The site on the histidine utilization repressor from Alphaproteobacteria posed a mixed chemical problem. A strand offered backbone groups for hydrogen bonding, while beside it lay aliphatic and aromatic side chains bordered by charged ones. A 68-residue minibinder had to meet both kinds of surface with one small fold.

Target sequence: MNNINELVIDRSGPLYQQIKDLILRKIGSGEWRAGDRIPTEHALVAELKASRMTINRALRELTQEGILARRQGSGTFVAPSKLESGLLEIRNIAAQIAGRGGVHSAELLRLEEIAVPTALKELMAGQGSRIFHCLMLHFENGVPVELEDRYVNPALVPGFIRQEFRAETPSGFLIRTMPYSHADHRISADIPTAEQKRLLRLKEGEPVLTLERHTWAGDEMITTVRLYHPGSRFAFGGAFTADR

Starting binder sequence: MIKFEATFSEHDGIYSLYVYVDGKQVHKKSSKSFQEISSYALKVAKLMLEARKGNDDKKAEFEALFES

Predicted complex (target, then binder):
Amino acid sequence: MNNINELVIDRSGPLYQQIKDLILRKIGSGEWRAGDRIPTEHALVAELKASRMTINRALRELTQEGILARRQGSGTFVAPSKLESGLLEIRNIAAQIAGRGGVHSAELLRLEEIAVPTALKELMAGQGSRIFHCLMLHFENGVPVELEDRYVNPALVPGFIRQEFRAETPSGFLIRTMPYSHADHRISADIPTAEQKRLLRLKEGEPVLTLERHTWAGDEMITTVRLYHPGSRFAFGGAFTADR
Amino acid sequence: MIKFEATFSEHDGIYSLYVYVDGKQVHKKSSKSFQEISSYALKVAKLMLEARKGNDDKKAEFEALFES
């Protein structure tokens, strides 16, 4: 539980910063992973021989920075990956819409188990011949803002196919239920397909912004998704662009 | 048709954004700050969307935005 006894007392920098750096090293090395509970303030005081105020400052700053998360009555936990958290705002369209005072709604267009498409066979190599496919259209105040085209590995997430996604988005469900080791991301500006133009109600000549993400547990693909946004209306890293 | 794209990676706490035109890397930005890379990715997304709106003749103009 407590692998923090290697802190070296070094008077060249503030002690609270040295404590933050130790915690960041434990997280960066994988010794402490997303969702892990870290030692209590009391345990940290005892192990590091630092004042409670110093420990508290370090923990508060890391929590404010989104590296740790406090749950009242339950302790302090390692927050989700910083990259995943930032890109989660792009992927978690419901939270972004709510955060700017809009009303999110969604339409589930498809949720089915199919044979792995040819285009995904390399991603699924060695992992089975079946895949879940989810197509969902997201609205802000009744206006379409995101088309989610997602595939999910049935072996890793068998419960995905049984979800109704009424209150929780597919990405919210996956983040809550499925730890991952890494993700890769691509953005591009594309000419929309006829279906994308119709579903997203795109203007003539309006491109789509495509975010593609592959999420992995070791060598196994958890999910791959393409998120399509109207080029005049999208959010990325917490920022929002709207064409009025 | 010209493809404007960017990819993200993270290695050892360093976040990198790579910018491509037709598969050729035209720019790279790296930072230990996720917020800096995310803000930069938004700027790149806006530039790619503007380049896409016109016609395929925007390739050289887009590439010029990243000349060192």
């Amino acid at each position: 539980m407590n692998n923090i006894n290697e802190l070296v007392i070094d008077r060249s920098g503030p002690l609270y910063q040295q404590i933050k750096d130790l915690i960041l090293r434990k997280i960066g090395s994988g010794e402490w992973r997303a969702g892990d509970r870290i030692p209590t303030e009391h345990a940290l005081v005892a192990e590091l021989k630092a004042s409670r105020m110093t420990i508290n400052r370090a923990l508060r700053e890391l929590t404010q920075e989104g590296i740790l998360a406090r749950r009242q009555g339950s302790g302090t936990f390692v927050a989700p990956s910083k990259l995943e958290s930032g890109l989660l705002e792009i992927r978690n369209i419901a939270a972004q819409i709510a955060g700017r005072g809009g009303v999110h709604s969604a339409e589930l267009l498809r949720l089915e188990e199919i044979a792995v498409p040819t285009a995904l066979k390399e991603l699924m190599a060695g992992q089975g011949s079946r895949i879940f496919h989810c197509l969902m259209l997201h609205f802000e105040n009744g206006v379409p803002v995101e088309l989610e085209d997602r595939y999910v590995n049935p072996a890793l997430v068998p419960g995905f196919i049984r979800q109704e996604f009424r209150a929780e988005t597919p990405s919210g469900f996956l983040i809550r239920t499925m730890p991952y080791s890494h993700a890769d991301h691509r953005i591009s500006a594309d000419i929309p397909t006829a279906e994308q133009k119709r579903l997203l109600r795109l203007k003539e000549g309006e491109p789509v912004l495509t975010l593609e993400r592959h999420t992995w547990a070791g060598d196994e693909m958890i999910t791959t998704v393409r998120l399509y946004h109207p080029g005049s209306r999208f959010a990325f890293g917490g920022a929002f662009t709207a064409d009025r | 048709m010209i493809k404007f794209e960017a990819t993200f990676s993270e290695h050892d706490g360093i976040y990198s954004l790579y910018v491509y035109v037709d598969g050729k890397q035209v720019h790279k930005k790296s930072s230990k700050s996720f917020q800096e890379i995310s803000s930069y990715a938004l700027k790149v997304a806006k530039l790619m969307l503007e380049a896409r709106k016109g016609n395929d003749d925007k390739k050289a103009e887009f590439e010029a935005l990243f000349e060192s």

All structures and changes in binding described here were computed, and none was measured in a laboratory.

In the starting model, the binder's first strand paired with the target's, with Phe4, Ala6 and Phe8 making backbone hydrogen bonds to target Ala189, Ile187 and His185, respectively. Its first helix covered target Pro207, Leu209, Phe234 and Phe236. Each mutant was made from the working design, meaning the best binder sequence up to that point, and compared with it.

## Mutant 1: positions 4, 35 and 42

With phenylalanine 4 to tyrosine, glutamine 35 to arginine and leucine 42 to phenylalanine, predicted engagement with the target intensified. Tyr4 kept the backbone bond to target Ala189, and position 35 had no lasting contact before or after. Phe42, like the leucine, lay against target Phe234 and Phe236. The binder shifted, bringing its Phe34 onto target Phe240 and loosening its Glu5 from target Arg186.

An aromatic ring may have suited that cluster of phenylalanines, but no mutation was tested alone. All three were carried forward.

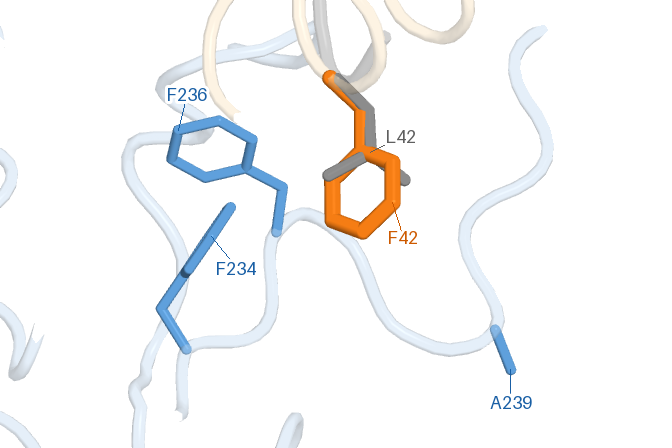
Leucine 42 to phenylalanine beside target Phe234, Phe236 and Ala239, with the old side chain gray, the new one orange and target residues blue. Here and below, any dashes link polar atoms that lie close in one sampled model; only those that persist from model to model count as bonds in the text.

## Mutant 2: position 49

For leucine 49 to valine, predicted affinity went up. From the helix, leucine had reached target Ala189, Pro207, Leu209, Gly231 and Phe234; valine kept only Pro207, Leu209 and Gly231. The binder moved again, and its Phe34 left target Phe240. The shorter side chain may have let the helix settle more comfortably, despite touching less of the target. Val49 joined the working design.

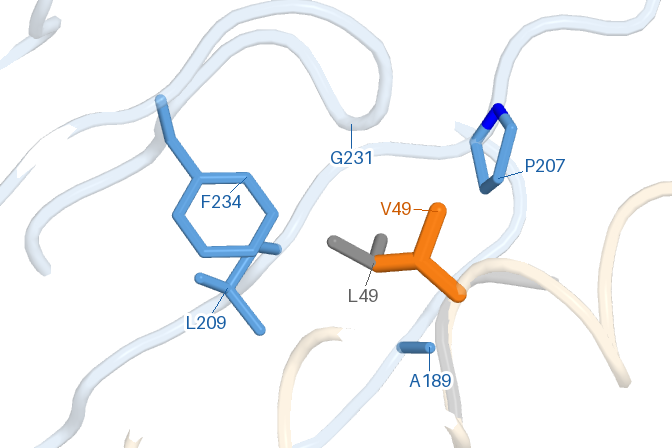
Leucine 49 to valine near target Pro207, Leu209 and Gly231, with the old binder laid onto the new pose.

## Mutant 3: positions 8, 39 and 45

Set against the working design, phenylalanine 8 to tyrosine, serine 39 to aspartate and alanine 45 to glycine gave inferior modelled binding. Tyr8 retained the contacts with target Leu88 and His185, and position 39 still had no steady partner. Ala45 had rested on target Leu209 and Phe234, which glycine hardly reached, and binder Arg52 lost its hydrogen bond to target Ala189. Glycine may have left a gap and loosened the helix, though its effect was not isolated. The mutant was dropped.

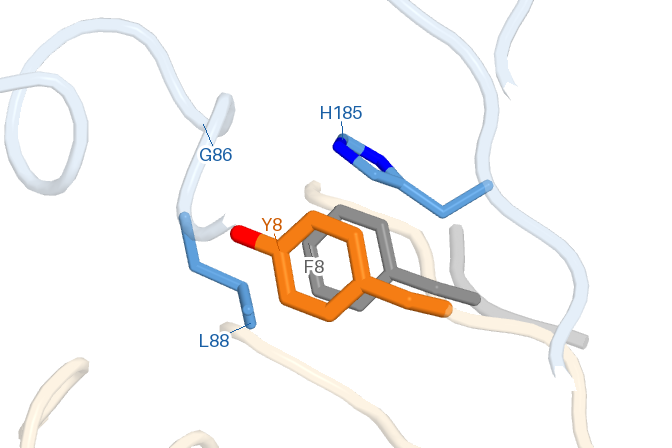
Phenylalanine 8 to tyrosine beside target Gly86, Leu88 and His185.

## Mutant 4: positions 52 and 54

Arginine 52 to leucine with glycine 54 to asparagine seemed to help predicted binding. Leu52 gave up the arginine's hydrogen bond to the backbone of target Ala189, but still covered Ala189, Asp190 and Pro207 and added Ile191. In the following loop, where glycine had made no steady contact, Asn54 bonded backbone to backbone with target Gly205.

Better nonpolar packing, a better placed loop or both could have accounted for the gain. Both mutations entered the working design.

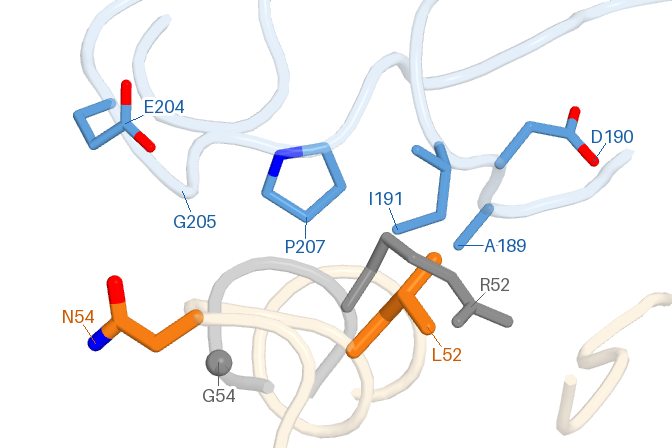
Arginine 52 to leucine and glycine 54 to asparagine near target Ala189, Ile191, Gly205 and Pro207.

## Mutant 5: position 45

The alanine 45 to isoleucine mutant was expected to bind much less strongly. Isoleucine added target Ile187 and Phe236 to the alanine's partners, Leu209 and Phe234, but the binder was displaced. Although it gained contacts, including a salt bridge from its Lys3 to target Asp190, its Lys46, Met48 and Asn54 parted from target Phe234, Ile187 and Gly205, respectively. The branched side chain probably acted as a wedge where the helix lay close to the target. Ala45 stayed.

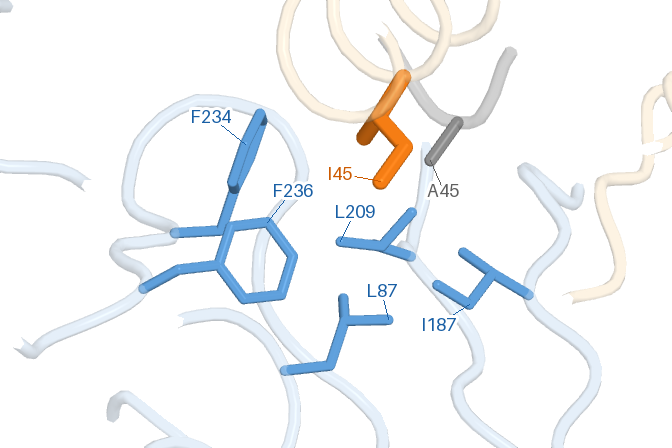
Alanine 45 to isoleucine among target Ile187, Leu209, Phe234 and Phe236.

## Mutant 6: positions 8, 39 and 45

When phenylalanine 8 to tyrosine, serine 39 to aspartate and alanine 45 to glycine were applied to the updated working design, modelled engagement faded. Tyr8 preserved the phenylalanine's contacts, while Asp39 now grazed target Lys82, Ser85 and Gly86. Gly45 only skimmed target Ile187, Leu209 and Phe234, again suggesting that the alanine's methyl group had filled useful space. None of the mutations was kept.

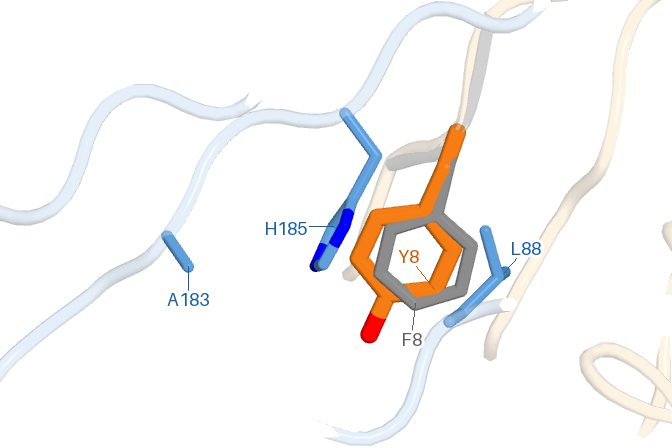
Phenylalanine 8 to tyrosine near target Leu88, Ala183 and His185, with the old binder laid onto the new pose.

## Mutant 7: position 53

With lysine 53 to glutamate, predicted affinity went down. Both loop residues leaned on target Pro207, and binder Phe42 even gained target Ala239 and Phe240, so the contacts did not explain the result. The charge reversal may have been unfavorable over a longer range. Lys53 was retained.

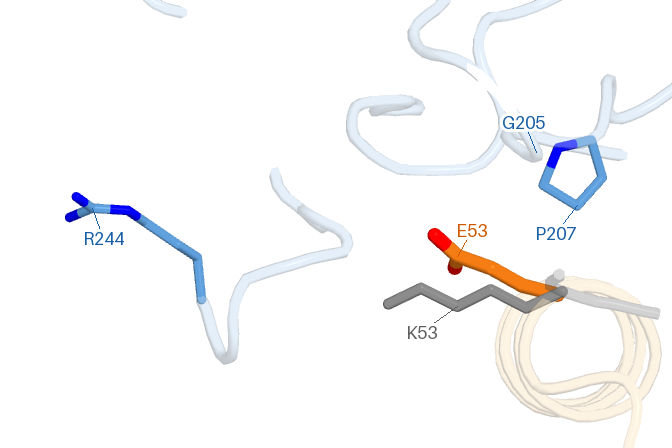
Lysine 53 to glutamate with target Gly205, Pro207 and Arg244.

## Mutant 8: positions 7, 38 and 42

Threonine 7 to isoleucine, serine 38 to aspartate and phenylalanine 42 to serine gave computed binding inferior to the working design's. Ile7 stayed against target Arg186. Asp38 kept the serine's hydrogen bonds to the backbone of target Leu87 and Leu88, but brought a negative charge near Glu89. Ser42 abandoned target Phe234 and Phe236, and binder Asn54 lost its backbone bond. Charge repulsion and lost aromatic packing were both plausible causes, and the mutant was set aside.

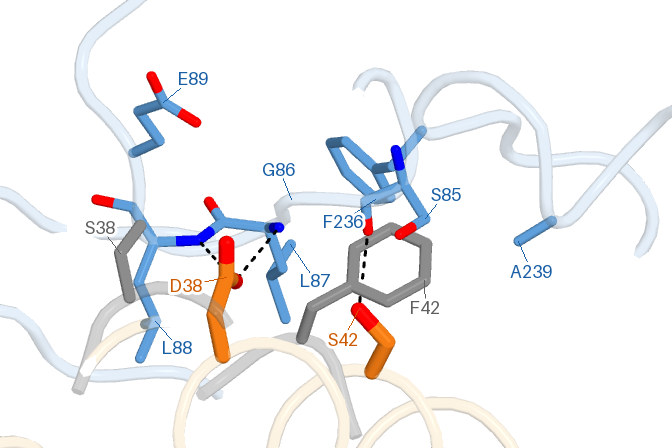
Serine 38 to aspartate and phenylalanine 42 to serine near target Leu87, Leu88, Glu89 and Phe236.

## Mutant 9: positions 4, 42 and 49

Tyrosine 4 to phenylalanine, phenylalanine 42 to serine and valine 49 to leucine appeared to hurt predicted binding severely. Phe4 kept the backbone bond to target Ala189, which Leu49 also reached. Ser42 hydrogen bonded to the backbone of target Leu87 and touched Phe236 and Phe240, but lost Phe234. The binder shifted and its Asn54 released target Gly205. Undoing the favorable valine probably compounded the loss of the ring, and the working design stood.

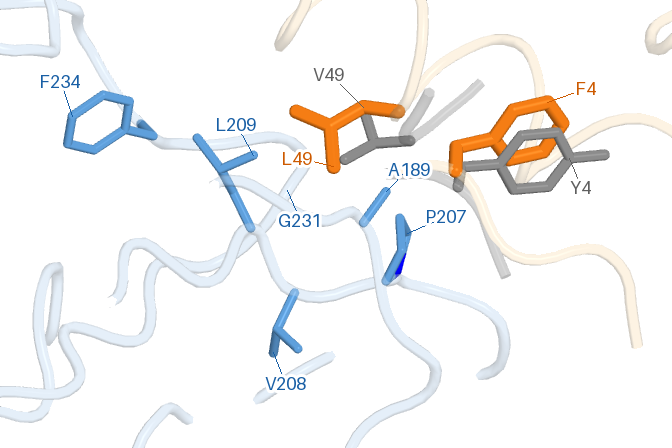
Valine 49 to leucine and tyrosine 4 to phenylalanine with target Ala189, Pro207, Leu209 and Gly231.

## Mutant 10: positions 46 and 53

After lysine 46 to valine and lysine 53 to alanine, predicted engagement weakened. The new residues still met target Phe234 and Pro207, respectively. Binder Phe42 gained target Ala239 and Phe240, while binder Asn54 lost its bond to target Gly205. That bond or the removed positive charges may have mattered. Both lysines stayed.

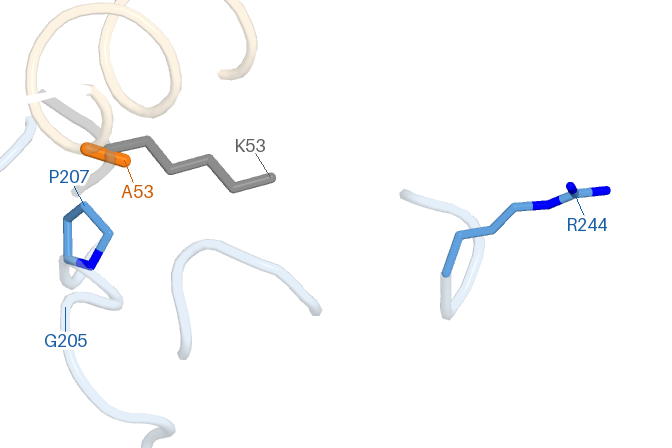
Lysine 53 to alanine with target Gly205, Pro207 and Arg244.

## Mutant 11: positions 8, 45 and 46

For phenylalanine 8 to leucine, alanine 45 to tyrosine and lysine 46 to methionine, predicted affinity fell steeply. Leu8 lost target Leu88 and the backbone bond to His185, and Met46 kept only a faint touch on target Phe234. Tyr45 reached further than alanine, hydrogen bonding to the backbone of target Thr210 and Leu211, but binder Phe42 and Met48 came off target Phe236 and Ile187. The new bonds apparently could not repay the disrupted packing and strand pairing, and the mutant was discarded.

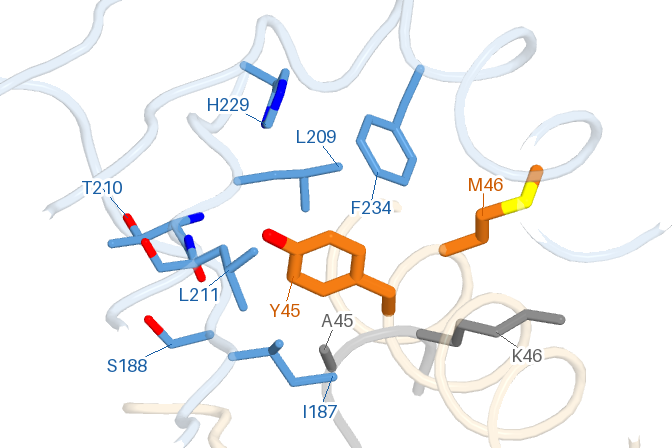
Alanine 45 to tyrosine and lysine 46 to methionine near target Leu209, Thr210, Leu211 and Phe234.

## Mutant 12: positions 8 and 23

Compared with the working design, phenylalanine 8 to tyrosine with glycine 23 to aspartate was far inferior in modelled binding. Tyr8 held on to target Leu88 and His185, and loop position 23 made no lasting contact in either form. The binder nevertheless moved, breaking the bond from its Asn54 to target Gly205. Glycine allows backbone angles that other residues resist, so loop strain was one possible cause. Neither mutation was adopted.

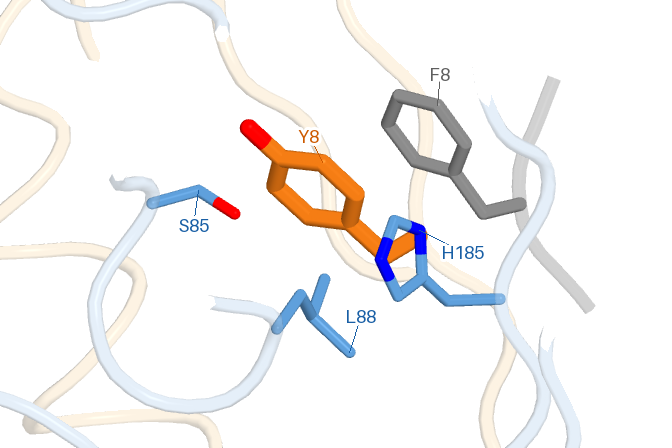
Phenylalanine 8 to tyrosine beside target Ser85, Leu88 and His185.

## Mutant 13: positions 8 and 53

Phenylalanine 8 to tyrosine with lysine 53 to alanine seemed to impair computed binding. Tyr8 stayed bonded to target His185 but traded Leu88 for Leu87 and Ile187, while Ala53 remained on target Pro207. These contacts offered no clear cause, and each mutation had appeared in other unfavorable combinations. The working design was unchanged.

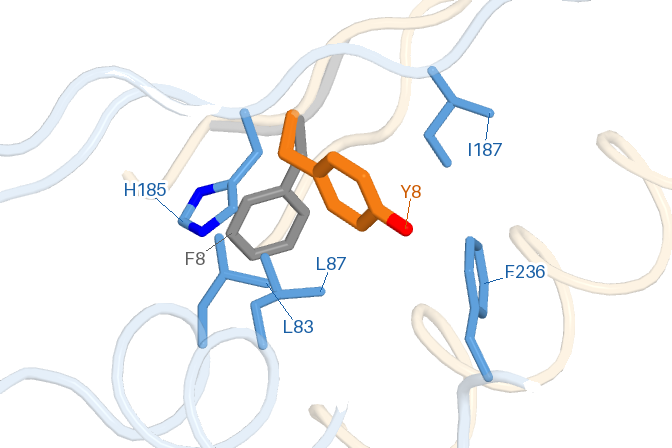
Phenylalanine 8 to tyrosine near target Leu87, His185 and Ile187, with the old binder laid onto the new pose.

## Mutant 14: positions 1, 6 and 45

With methionine 1 to glutamate, alanine 6 to serine and alanine 45 to threonine, the design was expected to bind far less strongly. Each position kept its target partners: Ile191 for Glu1, the Ile187 backbone for Ser6, and Leu209 and Phe234 for Thr45. Binder Val49, however, lost target Leu209. Threonine may have propped up the helix, and all three mutations added polarity near hydrophobic groups. None was carried forward.

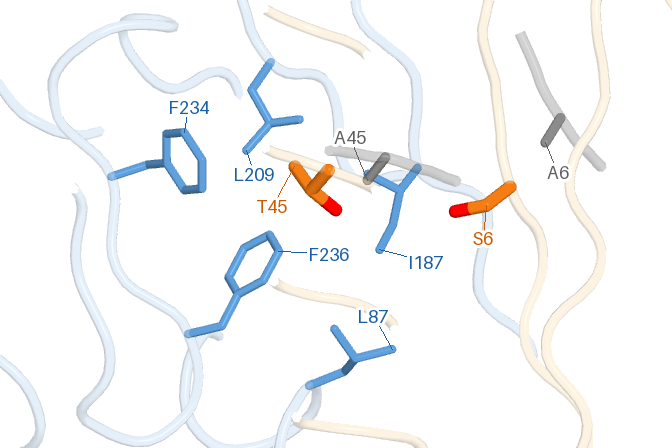
Alanine 45 to threonine and alanine 6 to serine with target Ile187, Leu209 and Phe234.

## Mutant 15: positions 5, 45 and 53

With glutamate 5 to methionine, alanine 45 to aspartate and lysine 53 to isoleucine, predicted engagement faded sharply. The binder could not be placed reliably, so its new contacts were unknown. Methionine could not have preserved the Glu5 salt bridge to target Arg186, and burying aspartate against target Leu209 and Phe234 would probably have been costly. The mutant was dropped.

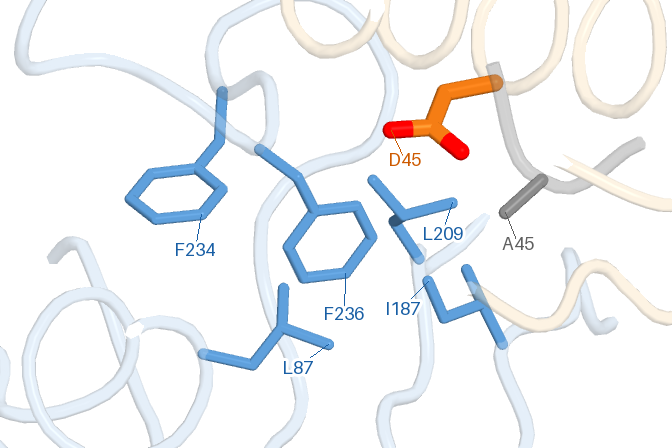
Alanine 45 to aspartate with target Ile187, Leu209, Phe234 and Phe236.

## Mutant 16: positions 38, 42 and 54

For serine 38 to threonine, phenylalanine 42 to leucine and asparagine 54 to leucine, predicted affinity dropped greatly. Thr38 lacked the serine's hydrogen bonds to target Leu87 and Leu88, and Leu54 lacked the bond to target Gly205. Leu42 still met target Phe234 and Phe236 and added Phe240 and Thr241. The missing hydrogen bonds offered a likely explanation, although losing the ring may also have contributed. The working design stayed as it was.

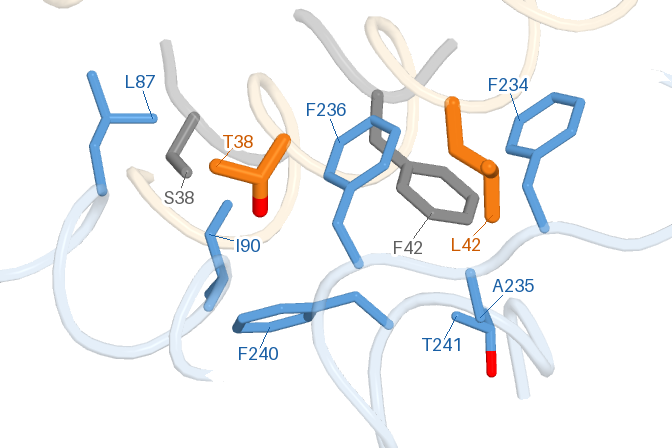
Phenylalanine 42 to leucine and serine 38 to threonine near target Leu87, Phe234, Phe236 and Phe240.

## Mutant 17: positions 4 and 8

Tyrosine 4 to aspartate with phenylalanine 8 to tryptophan left modelled binding far below the working design's. Asp4 lost the backbone bond to target Ala189. Trp8 gained a further hydrogen bond to target His185 and exchanged Leu88 for Ile187 and Leu211. As the binder shifted, its Met1, Glu5 and Val49 left target Ile191, Ser188 and Leu209, respectively. Aspartate favors strands poorly and may have frayed the pairing, or the larger ring may have forced the move. Neither was kept.

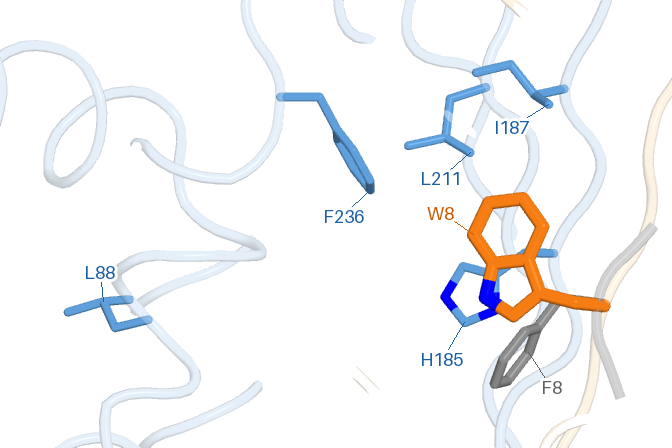
Phenylalanine 8 to tryptophan among target Leu88, His185, Ile187 and Leu211.

## Mutant 18: position 52

Leucine 52 to valine seemed to hurt predicted binding. Valine still touched target Ala189 and Pro207 but fell short of Asp190 and Ile191, and binder Asn54 lost its bond to target Gly205. The same shortening had been favorable at position 49, whereas this position apparently needed the leucine's reach. Leu52 stayed.

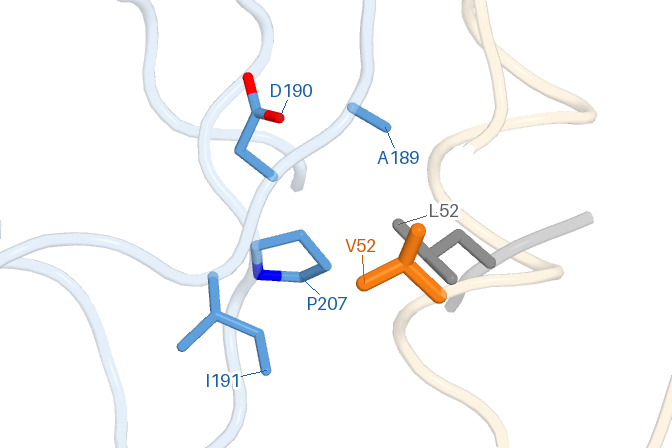
Leucine 52 to valine beside target Ala189, Asp190, Ile191 and Pro207.

## What the predictions favored

The best design was mutant 4, which differed from the start by Tyr4, Arg35, Phe42, Val49, Leu52 and Asn54. Its predicted binding was far better than the starting design's, and its interface was modelled with confidence.

Final binder sequence: MIKYEATFSEHDGIYSLYVYVDGKQVHKKSSKSFREISSYAFKVAKLMVEALKNNDDKKAEFEALFES

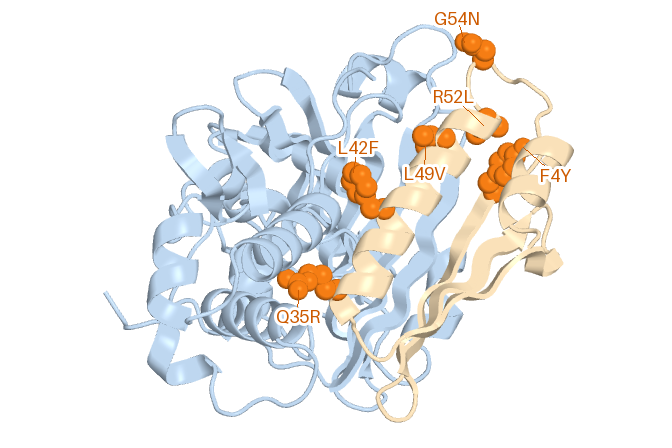
The whole final complex, with the target pale blue, the binder pale orange and the side chains that differ from the start as orange spheres.

The predictions favored a binder strand paired through positions 4, 6 and 8 with target Ala189, Ile187 and His185. It carried an aromatic residue at 4, glutamate at 5 opposite target Arg186, and phenylalanine at 8. Every mutant that replaced Phe8 fared worse, though all carried other mutations too.

Along the helix, they favored side chains sized to their places: serine at 38 for the backbone of target Leu87 and Leu88, phenylalanine at 42 for Phe234 and Phe236, alanine at 45 and valine at 49 over Leu209, and leucine at 52 reaching Ile191. The binder's loop did best with Lys53 on target Pro207 and the Asn54 backbone bonded to target Gly205. Single mutations supported the choices at 45, 49, 52 and 53, while the rest were inferred from combinations.

The changes to avoid, on these predictions, were extra bulk at 45, a shorter side chain at 52 and a negative charge at 53. With less certainty, the same held for glycine or polar residues at 45, serine at 42, aspartate facing target Glu89, and mutations that broke hydrogen bonds to the target's backbone.